Scientist: The target is shikimate dehydrogenase from Dechloromonas aromatica. The site mixes exposed loop backbone, which offers hydrogen bonds, with greasy side chains and scattered charges. How can a 74-residue minibinder cover the greasy parts without stranding the polar ones?

The target sequence is MSDLYCVFGNPIAHSKSPAIHAAFAVQTAQDLRYEARLAALDGFGLAIAEFVAVGGKGANVTVPFKEEAYRLATRLSDRAARAGAVNTLVFDGPEVFGDNTDGAGLVRDITNNLGFSLVGKRILLLGAGGASRGVIAPLLAEKPASLIIANRSADKAVALAQAFADMAPLGGGSFAETAGKSFDLVINATSASLSGASLPLPPGIFAPGSLAYDMMYGKGETPFLTLARQQGAARCADGLGMLVEQAAEAFFVWRGIRPGTAQVLAELRAKLVA

The starting binder is MEDLDELFEEGDPEEFKEAFKEHWQAYKEFKGDDADDEDIFEEFLFYLMELFGIDYLEEMGLDEDFLDYVLNSR

Folding the sequences together gives this model.
Amino acid sequence: MSDLYCVFGNPIAHSKSPAIHAAFAVQTAQDLRYEARLAALDGFGLAIAEFVAVGGKGANVTVPFKEEAYRLATRLSDRAARAGAVNTLVFDGPEVFGDNTDGAGLVRDITNNLGFSLVGKRILLLGAGGASRGVIAPLLAEKPASLIIANRSADKAVALAQAFADMAPLGGGSFAETAGKSFDLVINATSASLSGASLPLPPGIFAPGSLAYDMMYGKGETPFLTLARQQGAARCADGLGMLVEQAAEAFFVWRGIRPGTAQVLAELRAKLVA
Amino acid sequence: MEDLDELFEEGDPEEFKEAFKEHWQAYKEFKGDDADDEDIFEEFLFYLMELFGIDYLEEMGLDEDFLDYVLNSR
């Protein structure tokens, strides 16, 4: 009997995760099923209980349930504890292990797929929401030279930076406060590419050889990446690789086997542009 | 709380925008009065961009003016 996994979210029907994990299962000869499961906004706990009752082995969790999954877990990985959010659950009798693979996915996409080392790099993270929070500890673990968080609300960026100050010195502020600084990696974790919210990025923030990374993706270059290229970024990448790599990390958590991601990413890219 | 998953299945911009508004209202009510509307709107929008990609959302009419209207009208 195939091992059962799913992703919980609301809405969820258009999640790419089932196709990604199905491809991983075939590639690795792992006998599992992975489905999308809608949970009512006020029914996540019930949805989890029902899934466990039918033999669920683990689950991914996305919006709006990541914080509720964090609270539900009986044991947390360090990276999930730092993120305050869980995207990966393992069910083992009465034990519910919570993990967060988003930041690991980002780091693997940047370092492995893009060949961009984070050691000694100056990093700018745009946005102070949950997407930013989920990646800070994994980024700091790579031993960059610095990490600065910039947000429209400077206070939110400062508070977020302070929450990780025990790991490394890092800064937070407004977009304007990055003036006069230069960065090797600039990561966009905001909705600005769609919402049209202004990203008033000072000139000169993209160092020679810099990488601009948008956690979002599109058929082609996102508006953030276009802006970054115009301001001197040497390389641009979107977040489709992060999506695949976070899924590969979750698959590894469940199965102990890390799938190859290049073919899955290429197939997703081809479907997106079709 | 309504399950709006089916409302996001149509490729018709007017239906998609209605589904967006309905889901946003349900999401806002679920998060309650203590949540910052701008923060939870950003989370919701960021998630839809992950599900559909930027180009599809633009094709469905989720442009700057529409998004600003929805955030500030409710």
């Amino acid at each position: 009997m195939s091992d059962l996994y799913c992703v919980f979210g609301n809405p969820i029907a258009h999640s790419k995760s089932p196709a990604i994990h199905a491809a991983f299962a075939v590639q690795t000869a792992q006998d599992l099923r992975y489905e999308a499961r809608l949970a009512a906004l006020d029914g996540f706990g019930l949805a989890i209980a029902e899934f466990v009752a039918v033999g669920g082995k683990g689950a991914n969790v996305t919006v709006p349930f990541k914080e509720e999954a964090y609270r539900l877990a009986t044991r947390l990985s360090d990276r999930a504890a730092r993120a305050g959010a869980v995207n990966t659950l393992v069910f083992d009798g009465p034990e519910v292990f919570g993990d967060n693979t988003d930041g690991a996915g980002l780091v693997r996409d940047i370092t492995n797929n893009l060949g961009f080392s984070l050691v000694g790099k100056r990093i700018l993270l745009l946005g102070a929401g949950g997407a930013s929070r989920g990646v800070i500890a994994p980024l700091l673990a790579e031993k960059p030279a610095s990490l600065i968080i910039a947000n429209r609300s400077a206070d939110k960026a400062v508070a977020l930076a302070q929450a990780f100050a025990d790991m490394a010195p890092l800064g937070g502020g407004s977009f304007a406060e990055t003036a006069g600084k230069s960065f090797d990696l600039v990561i966009n974790a905001t909705s600005a590419s769609l919402s049209g919210a202004s990203l008033p990025l000072p000139p000169g923030i993209f160092a020679p050889g810099s990488l601009a990374y948008d956690m979002m993706y599109g058929k082609g270059e996102t508006p953030f990446l276009t802006l970054a290229r115009q301001q001197g970024a040497a390389r641009c990448a979107d977040g489709l690789g992060m999506l695949v790599e976070q899924a590969a990390e979750a698959f590894f958590v469940w199965r102990g086997i890390r799938p190859g991601t290049a073919q899955v990413l290429a197939e997703l890219r081809a479907k997106l542009v079709a | 709380m309504e399950d709006l998953d089916e409302l996001f299945e149509e490729g018709d911009p007017e239906e998609f925008k209605e589904a967006f508004k309905e889901h946003w209202q349900a999401y806002k009510e679920f998060k309650g009065d203590d949540a910052d509307d701008e923060d939870i709107f950003e989370e919701f929008l960021f998630y839809l961009m992950e599900l559909f990609g930027i180009d599809y959302l633009e094709e469905m009419g989720l442009d700057e003016d529409f998004l600003d209207y929805v955030l500030n009208s409710r």

Colleague: All the structures and binding effects here come from computing and assessing model interfaces, with nothing measured. Initially, the binder's second helix supplies much of the contact, with its Phe46 against target Ala131, Ala189, Thr190, Met215 and Met216.

Scientist: What happens if we change the binder's His23 to Gln and Glu42 to Asp?

Colleague: Predicted binding is about the same, so the starting design stays. Gln23 keeps the hydrogen bond to target Asn10's backbone and adds another to that residue. The shorter Asp42 still bonds to target Ser191 but loses the packing and backbone bond there.

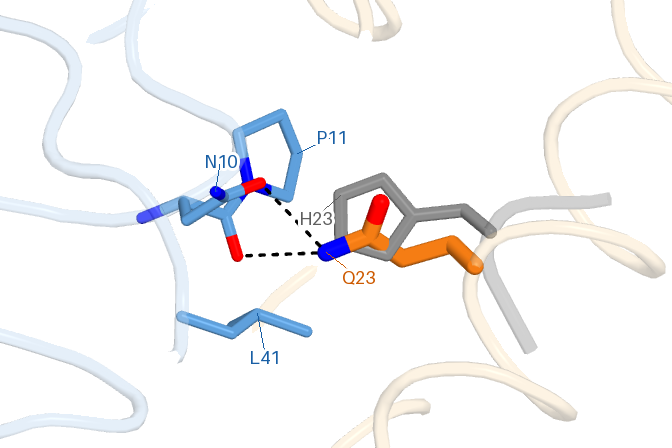
His23 to Gln near target Asn10, Pro11 and Leu41, with the old side chain gray, the new one orange and target residues blue. Dashes in these pictures mark polar contacts in a single prediction; the text counts only contacts that most of the models share.

Scientist: And His23 to Ser with Leu67 to Phe?

Colleague: The calculation has no real preference, and neither is kept. Ser23 loses contact with target Asn10 and Pro11, although the binder's N-terminal backbone now bonds to Asn10, perhaps compensating. Phe67 covers target Leu194 and Ser195 as leucine does.

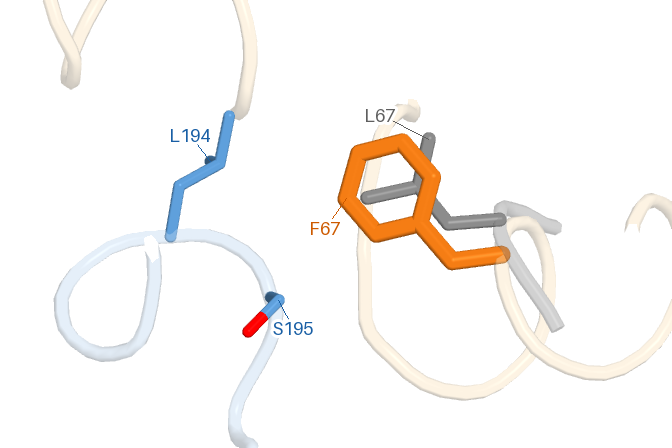
Leu67 to Phe beside target Leu194 and Ser195.

Scientist: How about Asp5 to Leu, Leu45 to His, Tyr47 to Ile and Glu64 to Met?

Colleague: That mutant is a much poorer predicted binder. Leu5 cannot make aspartate's hydrogen bonds to the backbone of target Ile12 and Ala13, and Ile47 loses tyrosine's bond to target Pro11's backbone. His45 keeps leucine's partners, while Met64 rests on target Ser195. The lost polar anchors are plausible causes.

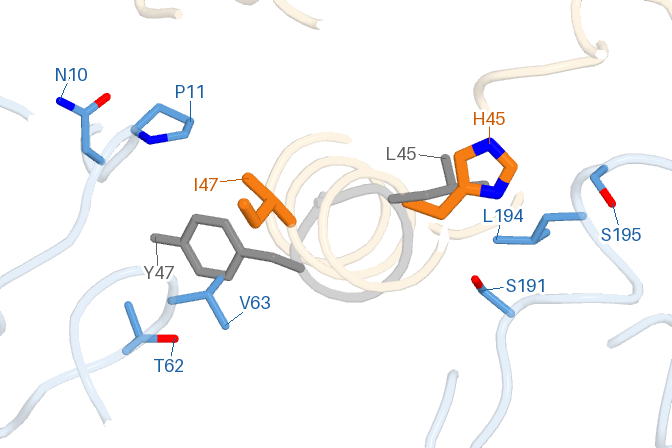
Tyr47 to Ile and Leu45 to His, with target Pro11, Thr62, Val63, Ser191 and Leu194.

Scientist: What of Asp5 to Glu, Glu42 to Asp, Tyr47 to Phe and Glu50 to Arg?

Colleague: Together they are predicted to diminish binding. Glu5 and Asp42 retain their hydrogen bonds, and Arg50 adds one to target Met215's backbone. Phe47 preserves the ring packing but lacks a hydroxyl for target Pro11's backbone. That may be the cost, though it isn't isolated.

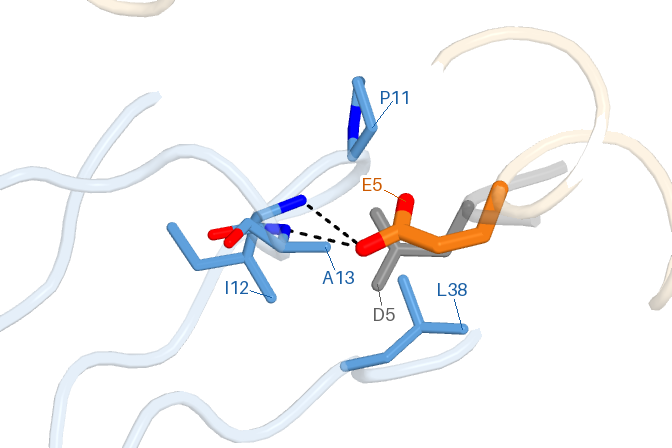
Asp5 to Glu beside target Pro11, Ile12, Ala13 and Leu38.

Scientist: Suppose we pair His23 to Gln with Tyr47 to His?

Colleague: This is predicted to boost binding, and it becomes the best design so far. His47 keeps tyrosine's packing on target Pro11, Thr62 and Val63, and its ring can donate the same backbone hydrogen bond. Gln23 again adds a bond to target Asn10. The contacts don't establish which matters more.

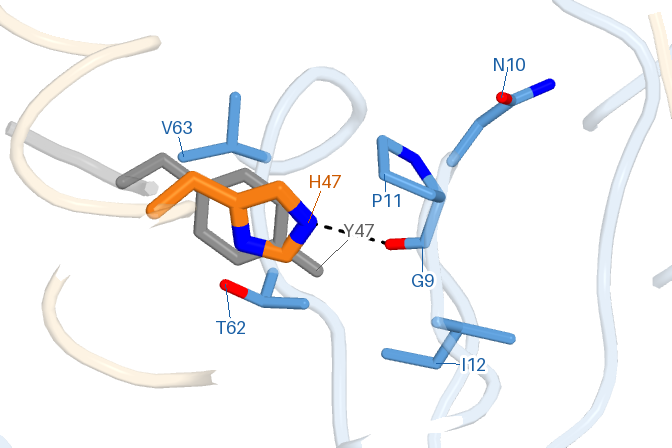
Tyr47 to His among target Asn10, Pro11, Thr62 and Val63.

Scientist: From that design, what about Glu9 to Ser, Glu42 to Tyr, His47 to Thr and Leu48 to Thr?

Colleague: The calculation strongly disfavors them. Thr47 reaches only target Val63, giving up the Pro11 bond. Tyr42 gains packing and bonds to target Ala189's backbone in place of Ser191's. Ser9 leaves target His14, and Thr48 has no lasting contact. Shortening these side chains probably loosens the grip on the Pro11 loop.

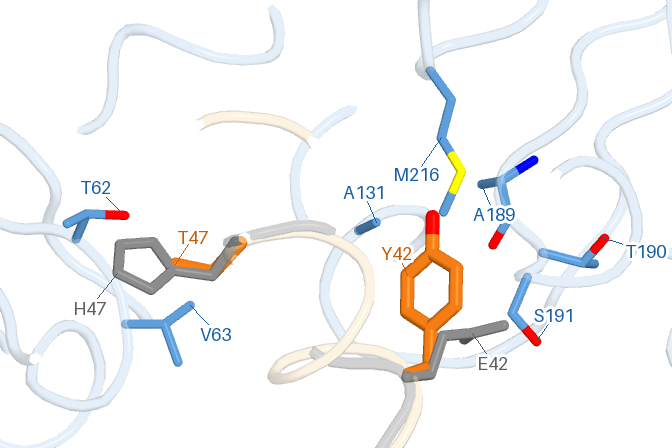
Glu42 to Tyr and His47 to Thr, with target Thr62, Val63, Ala189 and Ser191.

Scientist: And Asp5 to Glu, Phe30 to Leu, Gly53 to His and Leu62 to Ala?

Colleague: Predicted binding hardly moves, so none is adopted. Glu5 preserves the bonds to the target backbone, suggesting either acid serves. Leu30 adds contact with target Pro64, and His53 with target Tyr217, Lys219 and Leu272, for no net benefit. Position 62 stays peripheral.

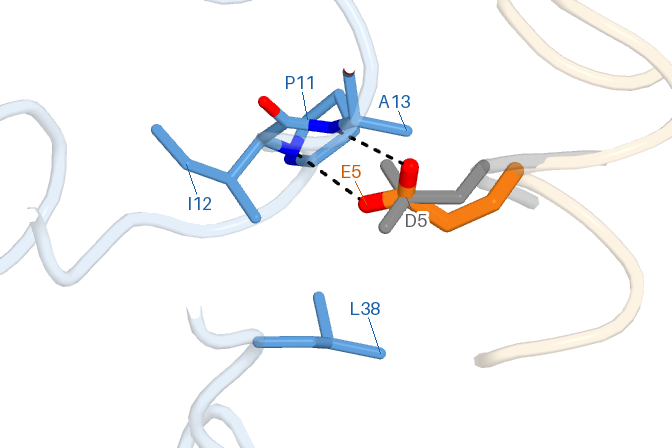
Asp5 to Glu alongside target Pro11, Ile12 and Ala13.

Scientist: What do Glu38 to Phe and Asp55 to Glu do?

Colleague: They leave predicted binding about level, and the best design so far stands. Neither side chain at 38 settles against the target. The longer Glu55 keeps the bond to target Lys219's backbone, adds one to Gly220's and lies against Gly218.

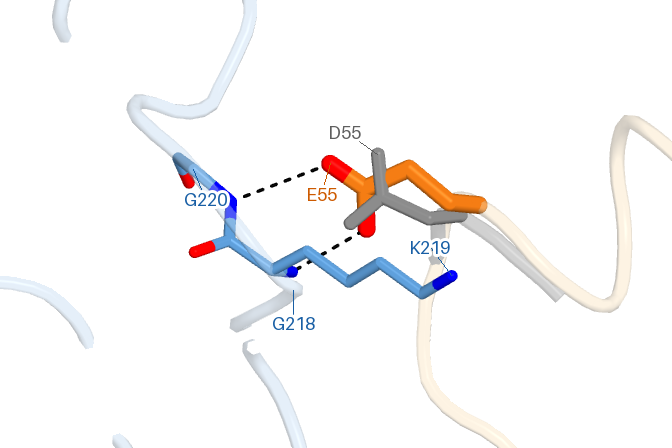
Asp55 to Glu beside target Gly218, Lys219 and Gly220.

Scientist: How do Glu42 to Pro, Glu43 to Leu, Glu50 to Gln and Phe52 to Ala fare?

Colleague: They are predicted to diminish binding sharply. Pro42 loses the bond to target Ser191 and may distort the helix, since nearby binder Phe46 comes away from target Ala189 and Thr190. Leu43 only grazes target Val63, and Ala52 abandons target His14. Gln50 keeps its backbone bond to target Tyr217.

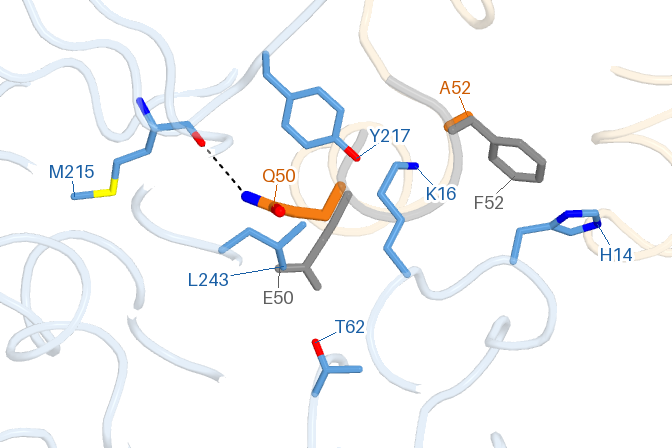
Glu50 to Gln and Phe52 to Ala, with target His14, Lys16 and Tyr217.

Scientist: What about Glu2 to Tyr, Ala26 to Leu, Glu43 to Asn and Asp55 to Glu?

Colleague: This mutant is a better predicted binder and carries forward as the best design so far. Asn43 still packs against target Val63 but removes a negative charge near target Glu67, which plausibly relieves repulsion. Glu55 again reaches target Gly218, while Tyr2 and Leu26 make little or no contact. No substitution can take sole credit.

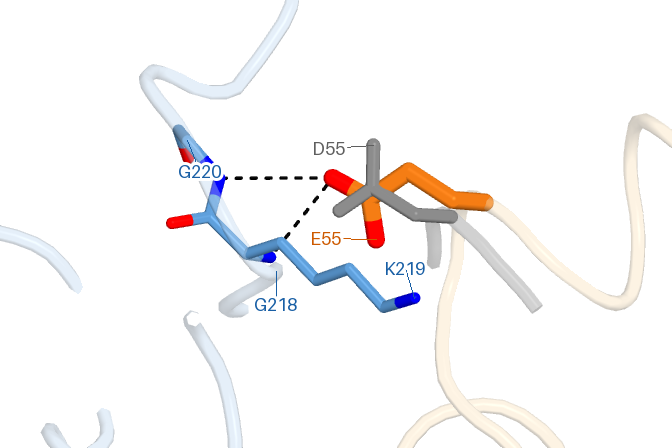
Asp55 to Glu with target Gly218, Lys219 and Gly220.

Scientist: Building on that, how about Phe30 to Tyr, Asp39 to Asn, Phe52 to Leu and Leu62 to Ala?

Colleague: The calculation disfavors this set. Tyr30 gains a hydrogen bond to target Glu68 but leaves Asp42. Asn39 still bonds to target Gly130's backbone, Leu52 still meets target His14, and Ala62 remains marginal. Binder Asp5 loses its hold on His14, but the contacts offer no clear explanation.

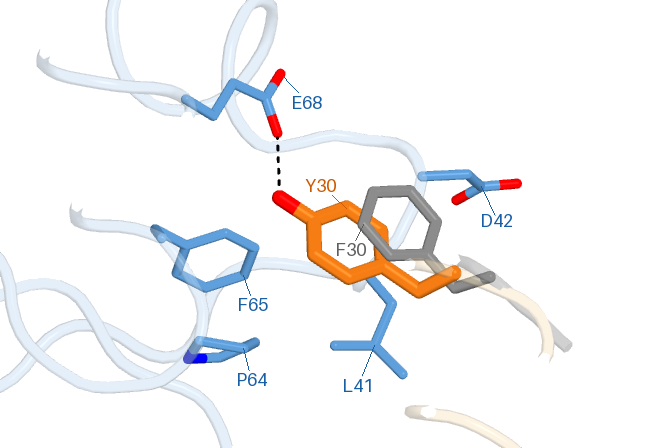
Phe30 to Tyr near target Leu41, Asp42, Pro64, Phe65 and Glu68.

Scientist: And Glu42 to Gln, Phe46 to Leu, Met49 to Leu and Leu67 to Asn?

Colleague: That is a far poorer predicted binder. Of phenylalanine's partners, Leu46 retains only target Met216, so it probably underfills the hollow, despite picking up Ser191. Gln42 drops the bond to target Ser191, Leu49 trades target Tyr217 for Leu194, and Asn67 leaves target Ser195. Several losses may add up.

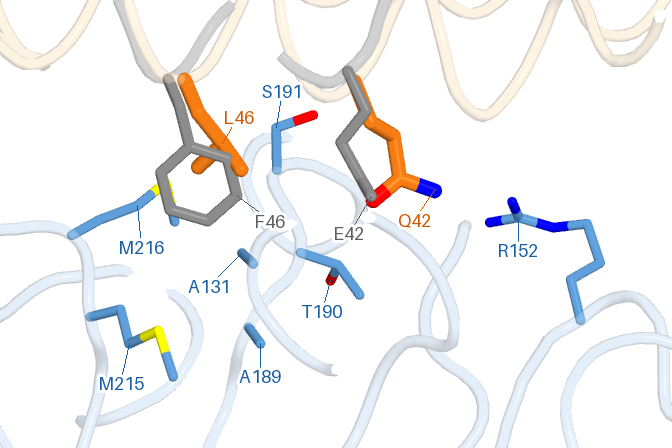
Phe46 to Leu and Glu42 to Gln, with target Ala131, Ala189, Thr190, Ser191, Met215 and Met216.

Scientist: What follows from Phe30 to Gln, Asn43 to Gln, Leu48 to Lys and Glu64 to Met?

Colleague: Binding is predicted to diminish. Gln30 bonds to target Leu41's backbone but loses contact with Asp42. Gln43 merely brushes target Val63, so being neutral may not suffice there. Lys48 brings a charge against nonpolar target Pro11, possibly a poor match, while Met64 keeps the contact with target Gly196.

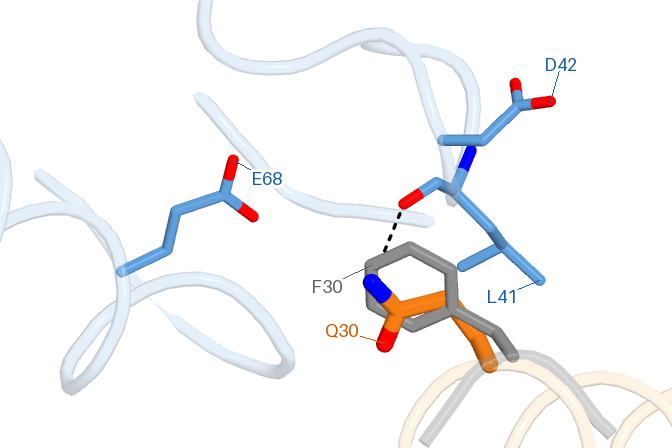
Phe30 to Gln near target Leu41, Asp42 and Glu68.

Scientist: How about Leu26 to Gly with Glu38 to Phe?

Colleague: The prediction is essentially unchanged, and neither is retained. Phe38 exchanges a salt bridge with target Lys156 for packing on Arg152, while binder Lys31 gains a bridge to target Glu68. These may offset each other. Position 26 only skims target Leu41 either way.

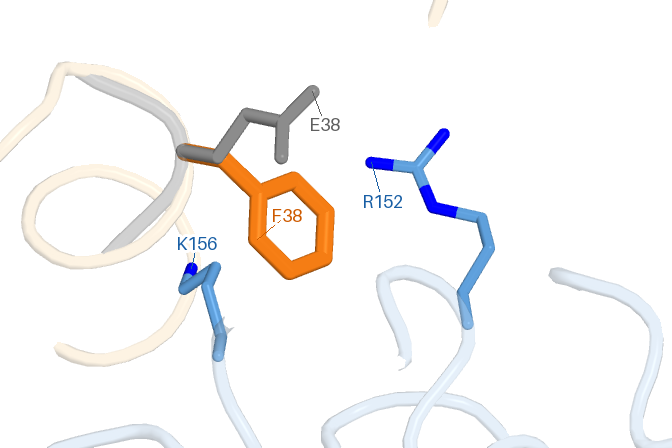
Glu38 to Phe beside target Arg152 and Lys156.

Scientist: And Leu4 to Ala, Phe8 to Leu, Glu38 to Lys and Met49 to Arg?

Colleague: These are heavily disfavored by the calculation. Arg49 bonds to target Ser191's backbone but leaves Tyr217 and puts a charge against greasy Met216, which may be costly. Lys38 loses the bridge to target Lys156, though binder Asp39 forms one. Ala4 and Leu8 rest on target Pro11, with Leu8 giving up His14.

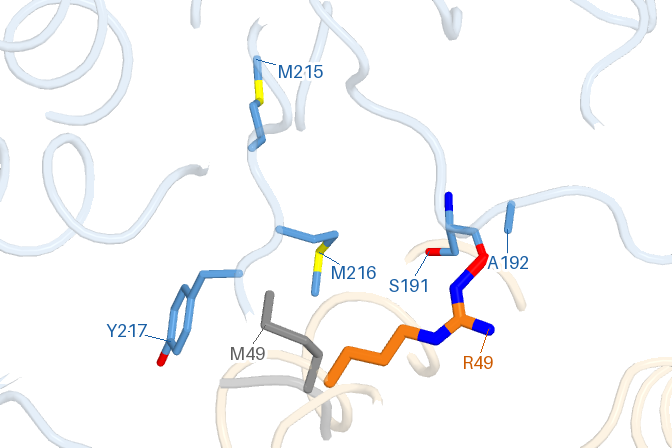
Met49 to Arg near target Ser191, Met216 and Tyr217.

Scientist: Which design comes out best overall?

Colleague: The one combining Glu2 to Tyr, His23 to Gln, Ala26 to Leu, Glu43 to Asn, Tyr47 to His and Asp55 to Glu. It is a far better predicted binder than the start, with a confidently modelled interface.

Its sequence is MYDLDELFEEGDPEEFKEAFKEQWQLYKEFKGDDADDEDIFENFLFHLMELFGIEYLEEMGLDEDFLDYVLNSR

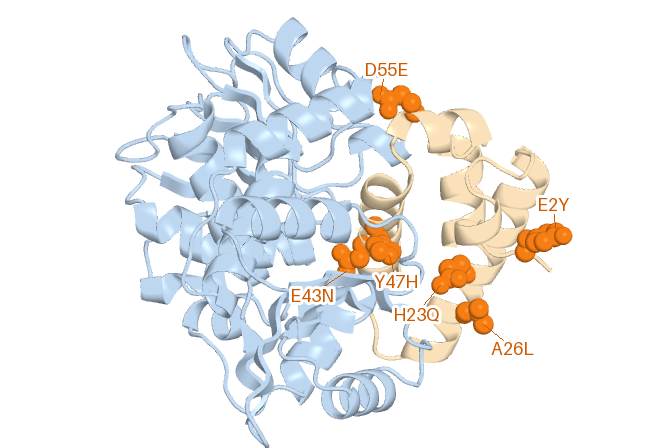
The final complex, with the target pale blue, the binder pale orange and side chains that differ from the start as orange spheres.

Scientist: So what does this target want from a binder?

Colleague: The predictions favor nonpolar packing framed by hydrogen bonds to loop backbone, though grouped substitutions make each preference an inference. Binder Phe46 supplies a large ring beside target Ala189 and Met215, and Met49 a flexible, uncharged chain over target Met216 and Tyr217. Position 47 appears to need a ring that donates a hydrogen bond to target Pro11, as histidine does.

Around these, the predictions favor binder acids at 5, for the target's Ile12 and Ala13 backbone, and at 42, for target Ser191. Gln23 suits target Asn10, small, neutral Asn43 suits the spot near target Glu67, and Glu55 reaches target Lys219's backbone. Binder positions 26 and 38 seem more forgiving. The calculation argues against shrinking 46, removing the donor at 47, putting proline at 42, or introducing positive charges at 48 and 49.